The target is a bacterial YdhG-like domain-containing protein. The site is a patch of strands rich in aromatic side chains, bordered by loops and helices.

Target sequence: MSEQKTRPNTGDVAQFIAQIEDAAKRADSLALITMMETITGAPPVLWGTMIGFDRYHYRYASGHDGDAFLVGFAQRKTEFSIYLMGTYSPEETEQRDALLAKLGKHRMGKGCLYVKRLSDIDMSVLEQLARNSVATLRATYPET

Starting design, a 66-residue minibinder: QPLTLAERMERVLEELKEEYEEYLEDEDGDGDAAEFAENFVDNGDLDEFTPLALFAIKFRFYELMQ

Predicted complex (target, then binder):
């Protein structure tokens, strides 16, 4: 597969997921796809090894700009990286922390949430975190 | 004269690129840009940047590594 890495493309997400040998991780990946597609109304798109949903356009103060996905995930060797960057804004921190306390087993990074298996967490809580994140980003970047 | 936010972001991006290229050389070209950037951000002294700025740096990096 000679797809360009880490930018949006119409690569075969289904084939990418099918190559995940661990059946439980493959099922977890499909569950994340279903949830994030439902939340955004957008199909999954490969961004290298990340699977992203929808997009927004960011701008630096100097006029530099680019595109990013609204929500997404990557299946890593030992855990999932789940990208909920809209939950990092200061006005969202209290609500995010309250939801994380109910989420189940996870580790919080500076730019993403790490989860080993979806069976370790409450999926309705993850869904709320993702909906809040997407809503915040859409409000921050209303030009789609 | 102090650097602007944009100039500080560009310096971080350049550092990330250089470190990833060294990592790839050490790993015989076997690496994942997104995973590397996640670790770089988690372990770096980048607290001066908002999370959205860090995400913009990561997505700019992903574009450059294509």
């Amino acid at each position: 597969m000679s797809e360009q890495k880490t930018r949006p493309n119409t690569g075969d997400v289904a084939q990418f997921i099918a190559q995940i040998e661990d059946a439980a991780k493959r099922a977890d990946s499909l569950a994340l796809i279903t949830m994030m597609e439902t939340i955004t109304g957008a199909p999954p798109v490969l961004w290298g090894t990340m699977i992203g949903f929808d997009r927004y356009h960011y701008r630096y103060a100097s006029g530099h700009d680019g595109d990013a996905f609204l929500v997404g995930f990557a299946q890593r060797k030992t855990e999932f990286s789940i990208y909920l960057m809209g939950t990092y804004s200061p006005e969202e921190t209290e609500q995010r922390d309250a939801l994380l306390a109910k989420l189940g087993k996870h580790r919080m990074g500076k730019g993403c949430l790490y989860v080993k298996r979806l069976s370790d967490i409450d999926m309705s809580v993850l869904e709320q975190l993702a909906r809040n994140s997407v809503a915040t980003l859409r409000a921050t970047y209303p030009e789609t | 004269q102090p650097l602007t936010l944009a100039e500080r972001m560009e310096r971080v991006l350049e550092e990330l690129k250089e470190e990833y290229e060294e990592y790839l050389e050490d790993e015989d070209g076997d690496g994942d840009a997104a995973e590397f950037a996640e670790n770089f951000v988690d372990n770096g002294d980048l607290d001066e940047f908002t999370p959205l700025a860090l995400f913009a740096i990561k997505f700019r990096f992903y574009e450059l590594m294509q």

All structures and outcomes here are computational predictions, and none has been tested at the bench.

The binder's second helix faces target Arg76, Tyr83 and Tyr114, its third lies across target Tyr58, Ala68 and Phe69, and its first reaches target Tyr60. Each mutant is made from, and compared with, the best design so far, the template.

With p.Glu10Ile + p.Ala56Gly, the modelled interface deteriorates sharply, and the binder cannot be placed reliably. Its Glu10, in the first helix, only grazes target Tyr60 and His64, whereas Ala56, in the third, nestles against target Tyr58 and Tyr60. Glycine removes that methyl group and may loosen the helix, although isoleucine could share the blame.

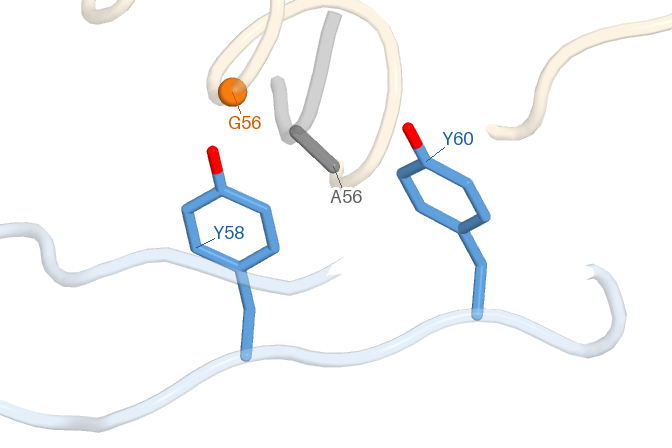
The p.Ala56Gly substitution beside target Tyr58 and Tyr60, with the old side chain gray, the new one orange and target residues blue, as in all close-ups. Here and below, any dashes link polar atoms that lie close in one sampled model; the text follows the consensus of the predictions, so the two can differ.

The mutant p.Glu35Gln + p.Glu38Gln + p.Lys58Leu ranks lower. In the second helix, binder Glu38 forms a salt bridge with target Arg76 and hydrogen bonds to Ser81 and Tyr83; neutral glutamine loses these and keeps only target Cys112. Binder Gln35 still rests against target Arg76, while Leu58 gives up a faint contact with target Gly111. The broken polar network is the likeliest cause.

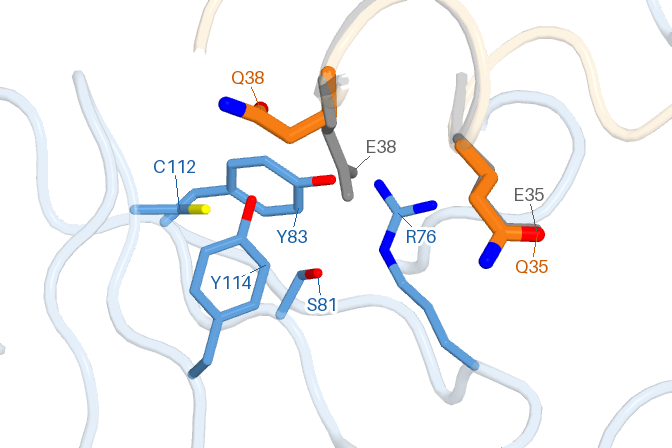
The p.Glu38Gln and p.Glu35Gln substitutions with target Arg76, Ser81, Tyr83, Cys112 and Tyr114.

By the model, p.Gly44Tyr + p.Tyr62Gly is far less likely to bind, and no dependable arrangement emerges. Binder Gly44 sits in a loop whose backbone hydrogen-bonds to target Lys110, and tyrosine may not tolerate the same conformation. Meanwhile, glycine at 62 removes a third-helix ring that covers target Thr6 and Met50. Either change could be responsible.

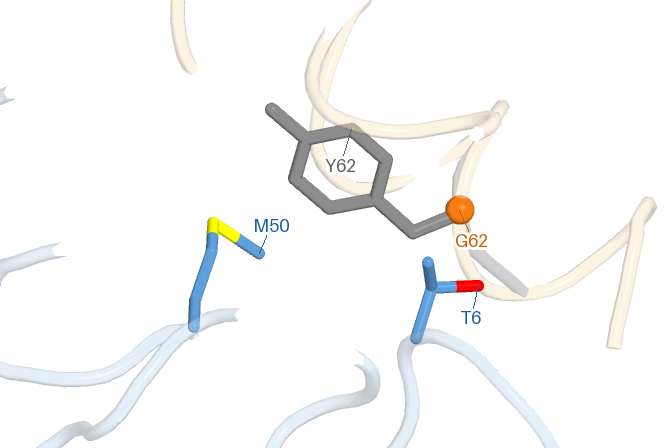
The p.Tyr62Gly substitution, laid onto the template's pose, near target Thr6 and Met50.

The substitution p.Lys58Arg ranks higher and enters the template. Like lysine, this third-helix arginine brushes target Gly111, but its broader tip also just reaches Tyr83. Elsewhere, binder Leu52 meets target Tyr141, while the salt bridge from binder Asp47 to target Lys110 and the backbone bond from binder Tyr62 to target Thr6 disappear. These mixed changes do not clearly explain the gain.

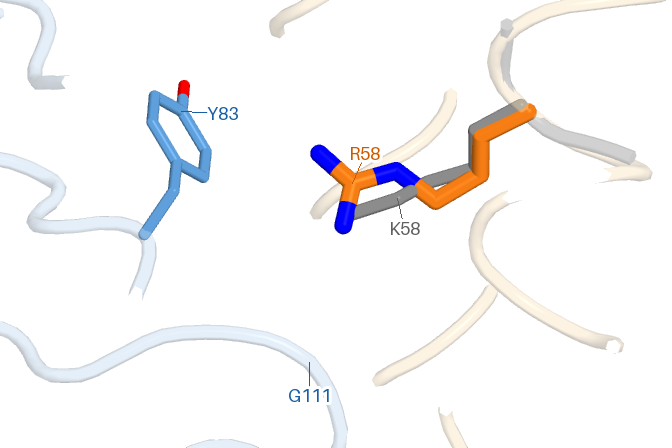
The p.Lys58Arg substitution beside target Tyr83 and Gly111.

For p.Asp32Leu + p.Asp42Asn + p.Ala56Glu, the modelled interface deteriorates. Binder Asp32, in the loop before the second helix, hydrogen-bonds to target Thr49 and pairs with Arg76; leucine does neither. Binder Asn42 preserves the hydrogen bonds to target Tyr114 and the Lys110 backbone. Binder Glu56 gains a bond to target Tyr141 but leaves Tyr60. The losses at 32 and 56 look more consequential than the change at 42.

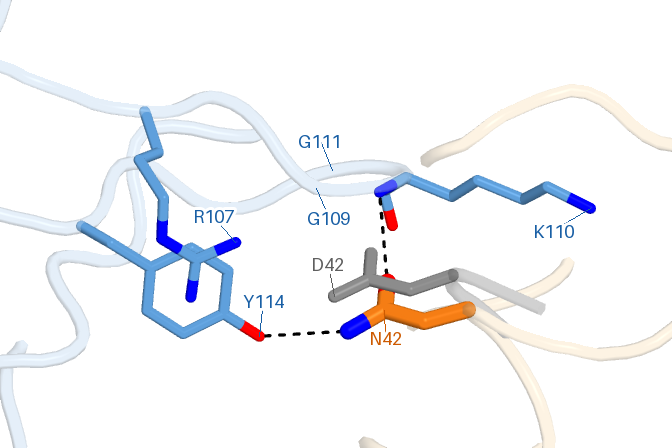
The p.Asp42Asn substitution with target Lys110, Tyr114 and their neighbours.

The combination p.Met9Gln + p.Ala53Met + p.Phe59Met is more likely to bind, by the model, and all three substitutions are carried forward. In the first helix, binder Gln9 adds a hydrogen bond to the backbone of target Ala61. In the third, Met59 keeps phenylalanine's contacts with target Trp47, Tyr58, Ala68 and Phe69 and adds Met50, perhaps because a flexible chain follows this hydrophobic surface better. Binder Met53 has no consistent partner. The credit cannot be divided from this mutant alone.

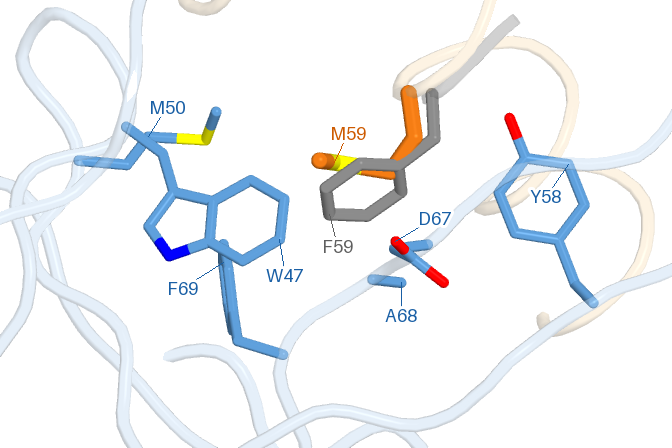
The p.Phe59Met substitution among target Trp47, Met50, Tyr58, Ala68 and Phe69.

On its own, p.Ala56Val ranks much lower. Valine touches target Tyr60 as well as Tyr58, yet binder Gln9 loses its bond to target Ala61, and binder Ile57 and Met59 lose target Tyr60 and Tyr58, respectively. Valine branches right beside the backbone, which suits helices poorly and may disturb how this one seats against the tyrosines.

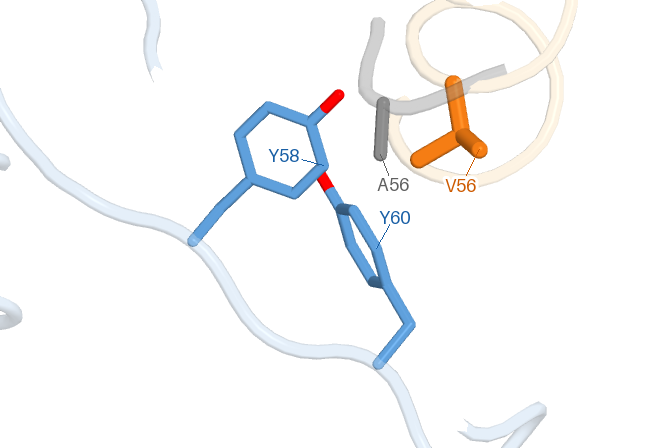
The p.Ala56Val substitution against target Tyr58 and Tyr60.

With p.Ala6Glu + p.Tyr62Val, the modelled interface improves, and this becomes the template. Binder Glu6, in the first helix, lies against target Ala61 as alanine does. Val62 retains target Met50 but surrenders tyrosine's contacts with Trp47 and Gly48, while binder Arg58 settles against target Gly111. The contacts offer no clear reason for the gain, but the ring at 62 is evidently dispensable here.

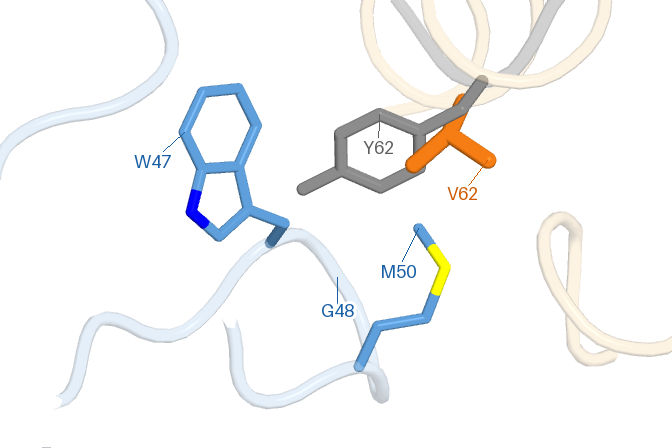
The p.Tyr62Val substitution near target Trp47, Gly48 and Met50.

The pair p.Glu35Met + p.Pro51Tyr is less likely to bind, by the model. Binder Met35 still leans on target Arg76, though without a complementary charge. Early in the third helix, Tyr51 extends proline's contact with target Tyr88 to Met85 and Ser89, but binder Leu52 shifts from target Leu137 to Tyr141, and Arg58 eases off target Gly111. Proline may position the helix in a way that extra surface cannot replace.

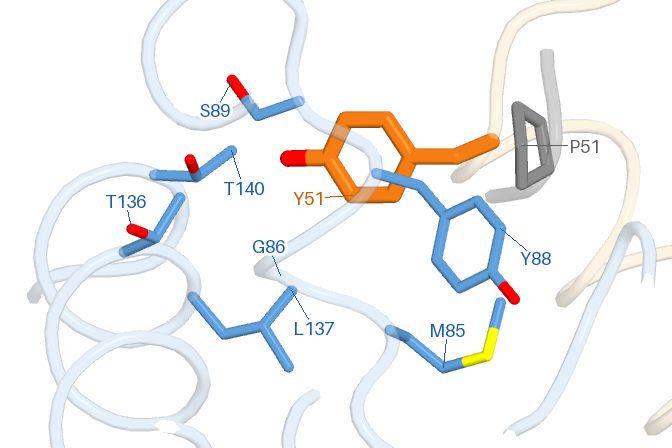
The p.Pro51Tyr substitution with target Met85, Tyr88, Ser89 and nearby residues.

The mutant p.Leu64Trp ranks about level with the template, which is kept. Neither side chain, near the end of the binder's third helix, engages the target consistently, so the larger ring apparently has little to offer. Small contact changes around target Tyr58 and Tyr60 bring no net benefit.

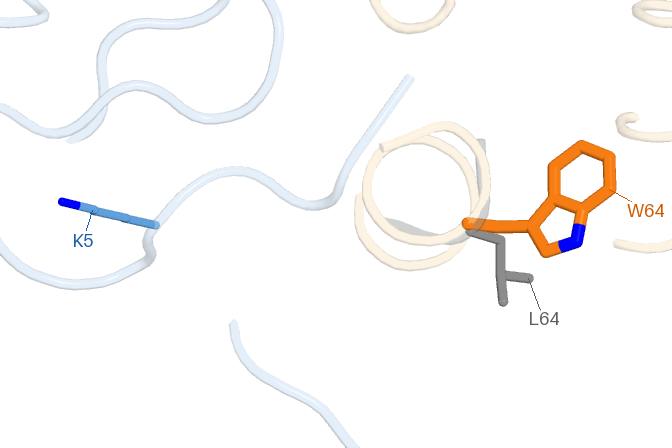
The p.Leu64Trp substitution with target Lys5.

Under p.Leu52Val + p.Phe55Met, the modelled interface deteriorates badly. Both positions lie on the third helix's hydrophobic face. Binder Val52 keeps target Met85 but exchanges Leu137 for Tyr56 and Tyr141; Met55 keeps target Phe69 and Met85 but exchanges Ala68 for Tyr83. Binder Pro51 and Arg58 also lose their usual partners, target Tyr88 and Gly111. Shape seems to matter here beyond hydrophobicity alone.

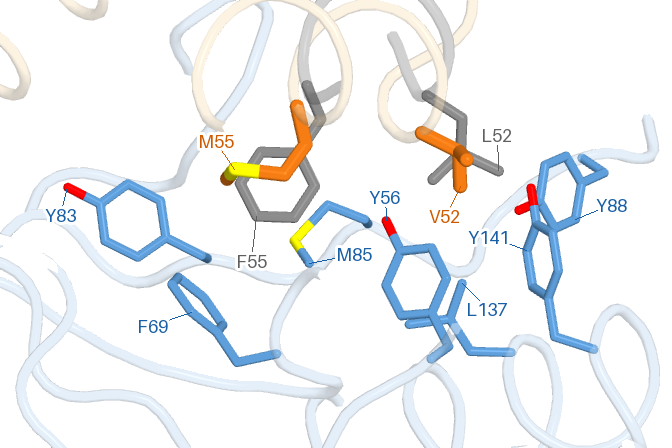
The p.Phe55Met and p.Leu52Val substitutions among target Tyr56, Phe69, Tyr83, Met85, Leu137 and Tyr141.

The mutant p.Pro51Gln + p.Ala56Val + p.Glu63Asp ranks far lower. Binder Gln51 abandons target Tyr88 for Lys110, and Val56 lacks the backbone hydrogen bond that alanine makes to target Tyr58 in this template. Near the binder's C-terminus, Asp63 only skims target Lys5. Since valine at 56 is costly alone, it could account for much of the drop.

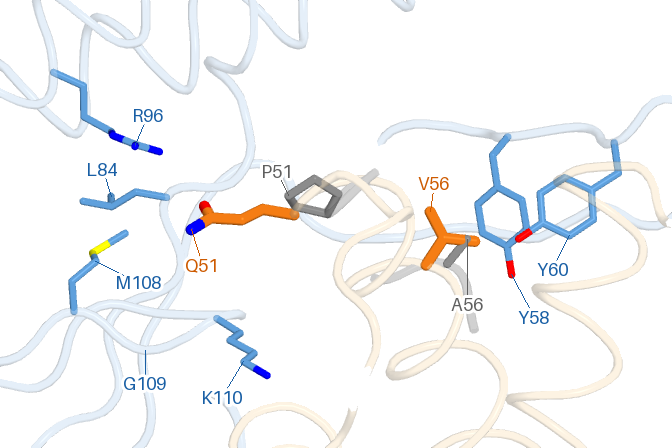
The p.Pro51Gln and p.Ala56Val substitutions with target Tyr58, Tyr60, Lys110 and nearby residues.

By the model, p.Glu38Gln + p.Asp42Leu is much less likely to bind, with no trustworthy placement on the target. Two acids leave the second helix together: Glu38, which holds target Arg76, Ser81 and Tyr83, and Asp42, which bonds to target Tyr114 and the Lys110 backbone. An earlier mutant containing Gln38 still docks, so leucine's inability to hydrogen-bond at 42 plausibly compounds the damage.

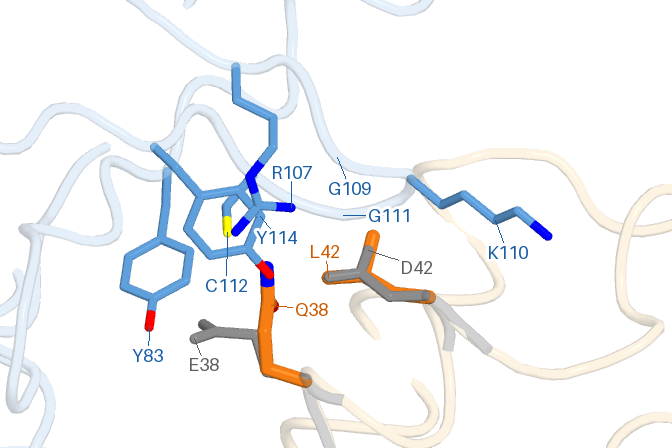
The p.Glu38Gln and p.Asp42Leu substitutions, laid onto the template's pose, near target Tyr83, Lys110, Cys112 and Tyr114.

With p.Glu10Asp + p.Val41Ile, the design ranks lower. Binder Glu10 now reaches target Tyr60 and His64, whereas the shorter aspartate meets Ser62 instead. In the second helix, Ile41 makes a weaker contact with target Lys110 than valine does, and binder Glu38 loses its packing against target Tyr83. Both substitutions are conservative, and either might upset the fit.

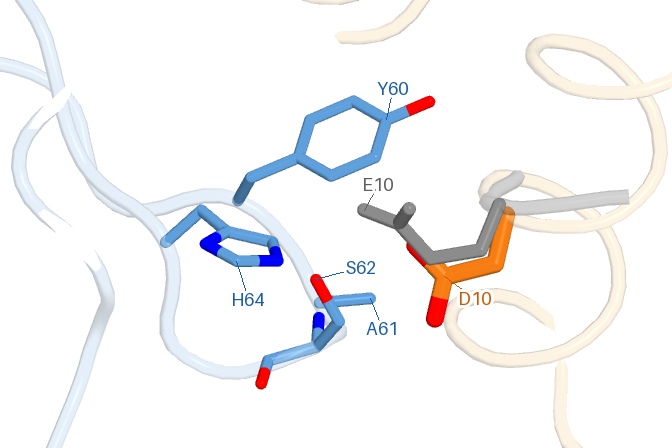
The p.Glu10Asp substitution beside target Tyr60, Ala61, Ser62 and His64.

The modelled interface deteriorates steeply with p.Glu38Met + p.Glu63Met. Binder Met38 touches target Gly111, Cys112 and Tyr114 but cannot reproduce the salt bridge or hydrogen bonds. Met63 gains extensive contact with the target's N-terminal stretch and Trp47. That new surface apparently cannot compensate for losing the carboxylate at 38.

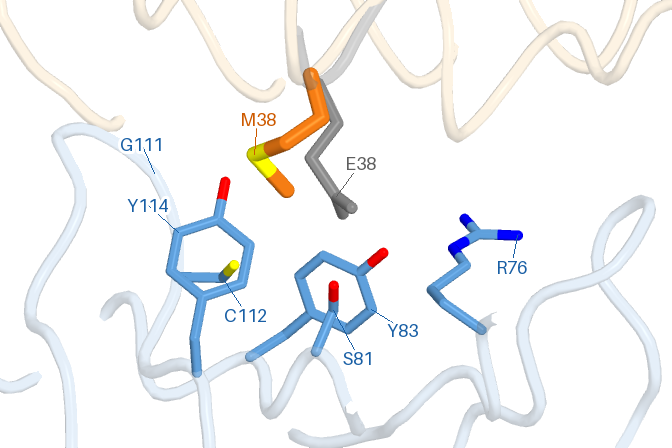
The p.Glu38Met substitution among target Arg76, Ser81, Tyr83, Cys112 and Tyr114.

The reversion p.Met59Phe ranks far lower. The ring keeps target Met50, Ala68 and Phe69 but trades Trp47 for Met85, and the binder shifts: its Glu6, Glu10 and Val41 lose target Ala61, Tyr60 and Lys110, respectively. This isolates methionine's value in the present template, where the rigid ring seems to fit only by moving the binder.

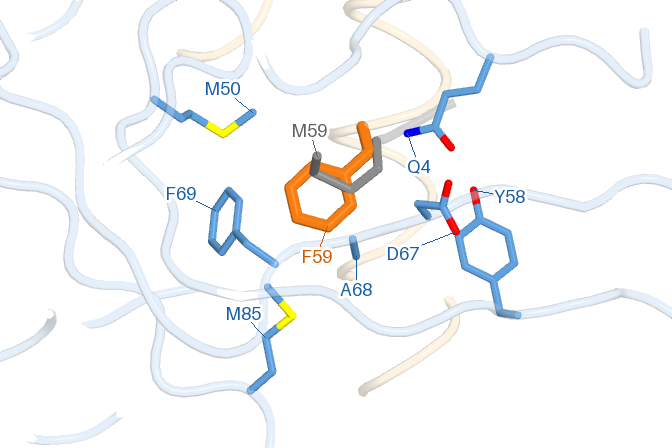
The p.Met59Phe substitution with target Met50, Tyr58, Ala68, Phe69 and Met85.

The substitution p.Asp32Tyr leaves the design less likely to bind, by the model. Tyrosine in this binder loop still touches target Thr49 but loses both the hydrogen bond to it and the salt bridge with Arg76. Together with the earlier leucine, this suggests that the position needs a small acid more than bulk.

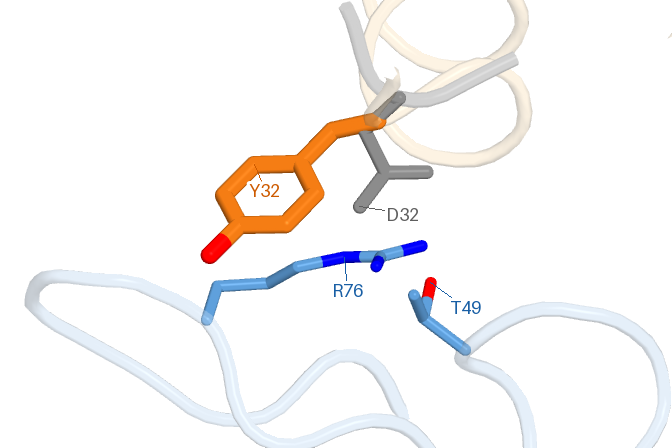
The p.Asp32Tyr substitution beside target Thr49 and Arg76.

With p.Ala56His + p.Leu64Tyr, the modelled interface improves, and both substitutions join the template. Binder His56 lies among target Tyr56, Tyr58 and Tyr60 and hydrogen-bonds to Tyr56 and Tyr60, while binder Glu6 gains a bond to target Ser62. Binder Tyr64 stays uninvolved, so histidine is the probable contributor, though it is not tested alone. Its flat, polar ring suits a tyrosine cluster, suggesting that valine's difficulty is shape rather than size.

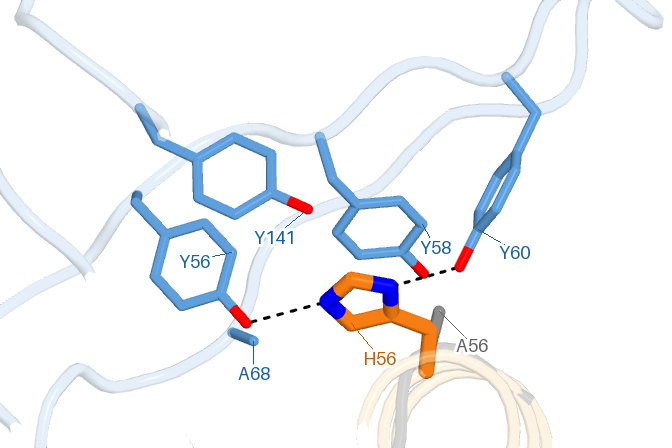
The p.Ala56His substitution among target Tyr56, Tyr58, Tyr60, Ala68 and Tyr141.

The mutant p.Ala34Tyr + p.Glu38Lys + p.Leu52Ala ranks much lower. In the second helix, Tyr34 leaves target Met50 for Arg76, and Lys38 reverses the charge facing that arginine, retaining only target Tyr114. Binder Ala52 no longer reaches target Tyr141, and Asp32 loses target Thr49. A new salt bridge from binder Glu35 to target Arg76 does not make up for this. Charge reversal is a strong suspect, but all three substitutions may contribute.

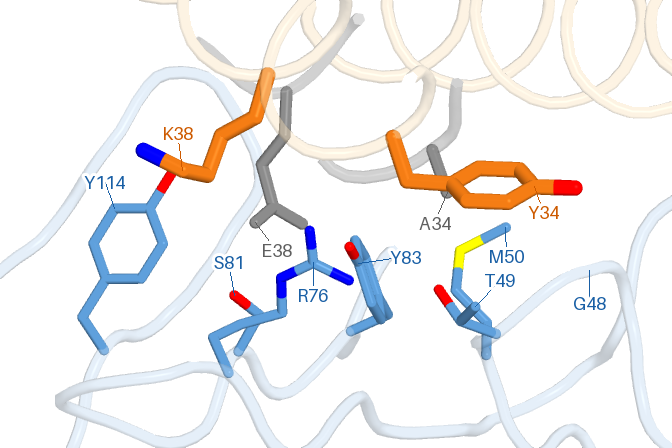
The p.Ala34Tyr and p.Glu38Lys substitutions with target Thr49, Met50, Arg76, Ser81, Tyr83 and Tyr114.

The best design overall carries p.Ala6Glu + p.Met9Gln + p.Ala53Met + p.Ala56His + p.Lys58Arg + p.Phe59Met + p.Tyr62Val + p.Leu64Tyr. It ranks far above the start, and its interface is predicted with confidence.

Final design: QPLTLEERQERVLEELKEEYEEYLEDEDGDGDAAEFAENFVDNGDLDEFTPLMLFHIRMRFVEYMQ

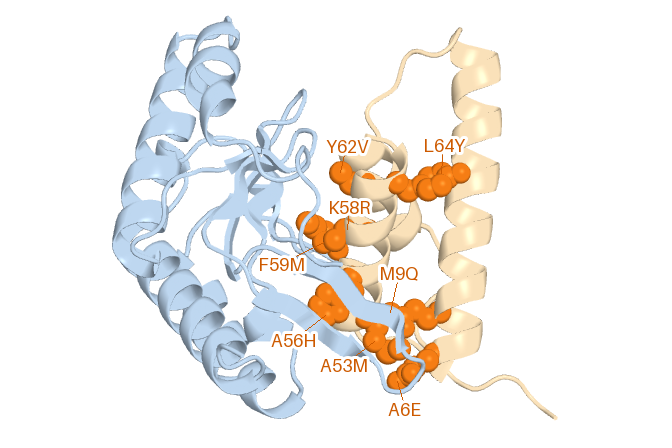
The whole final complex, with the target pale blue, the binder pale orange and the side chains that differ from the start as orange spheres.

For this target, the predictions favor a polar anchor beside a closely fitted hydrophobic helix. The anchor uses binder Asp32 and Glu38 to engage target Arg76 and hydrogen-bond to Thr49, Ser81 and Tyr83. A hydrogen-bonding side chain at binder 42 serves target Tyr114 and the Lys110 backbone, with binder Gly44 alongside.

On the third helix, they favor Pro51 against target Tyr88, Leu52 near target Tyr141, Phe55 over target Ala68, Phe69 and Met85, and flexible Met59 reaching target Trp47 and Met50. Histidine at binder 56 suits the tyrosine cluster, and arginine at 58 reaches the backbone of target Gly111. Valine suffices at 62, and 64 appears permissive. On the first helix, polar Glu6, Gln9 and Glu10 line the target's Tyr60 to His64 stretch.

The predictions argue against removing the acids at binder 32 and 38, placing valine at 56 or restoring phenylalanine at 59. Less certainly, because these changes come with others, they discourage a nonpolar residue at 42 and replacing Gly44, Pro51, Leu52 or Phe55. Added contact area is a poor trade, in these models, when it costs the polar anchor or unseats the helix.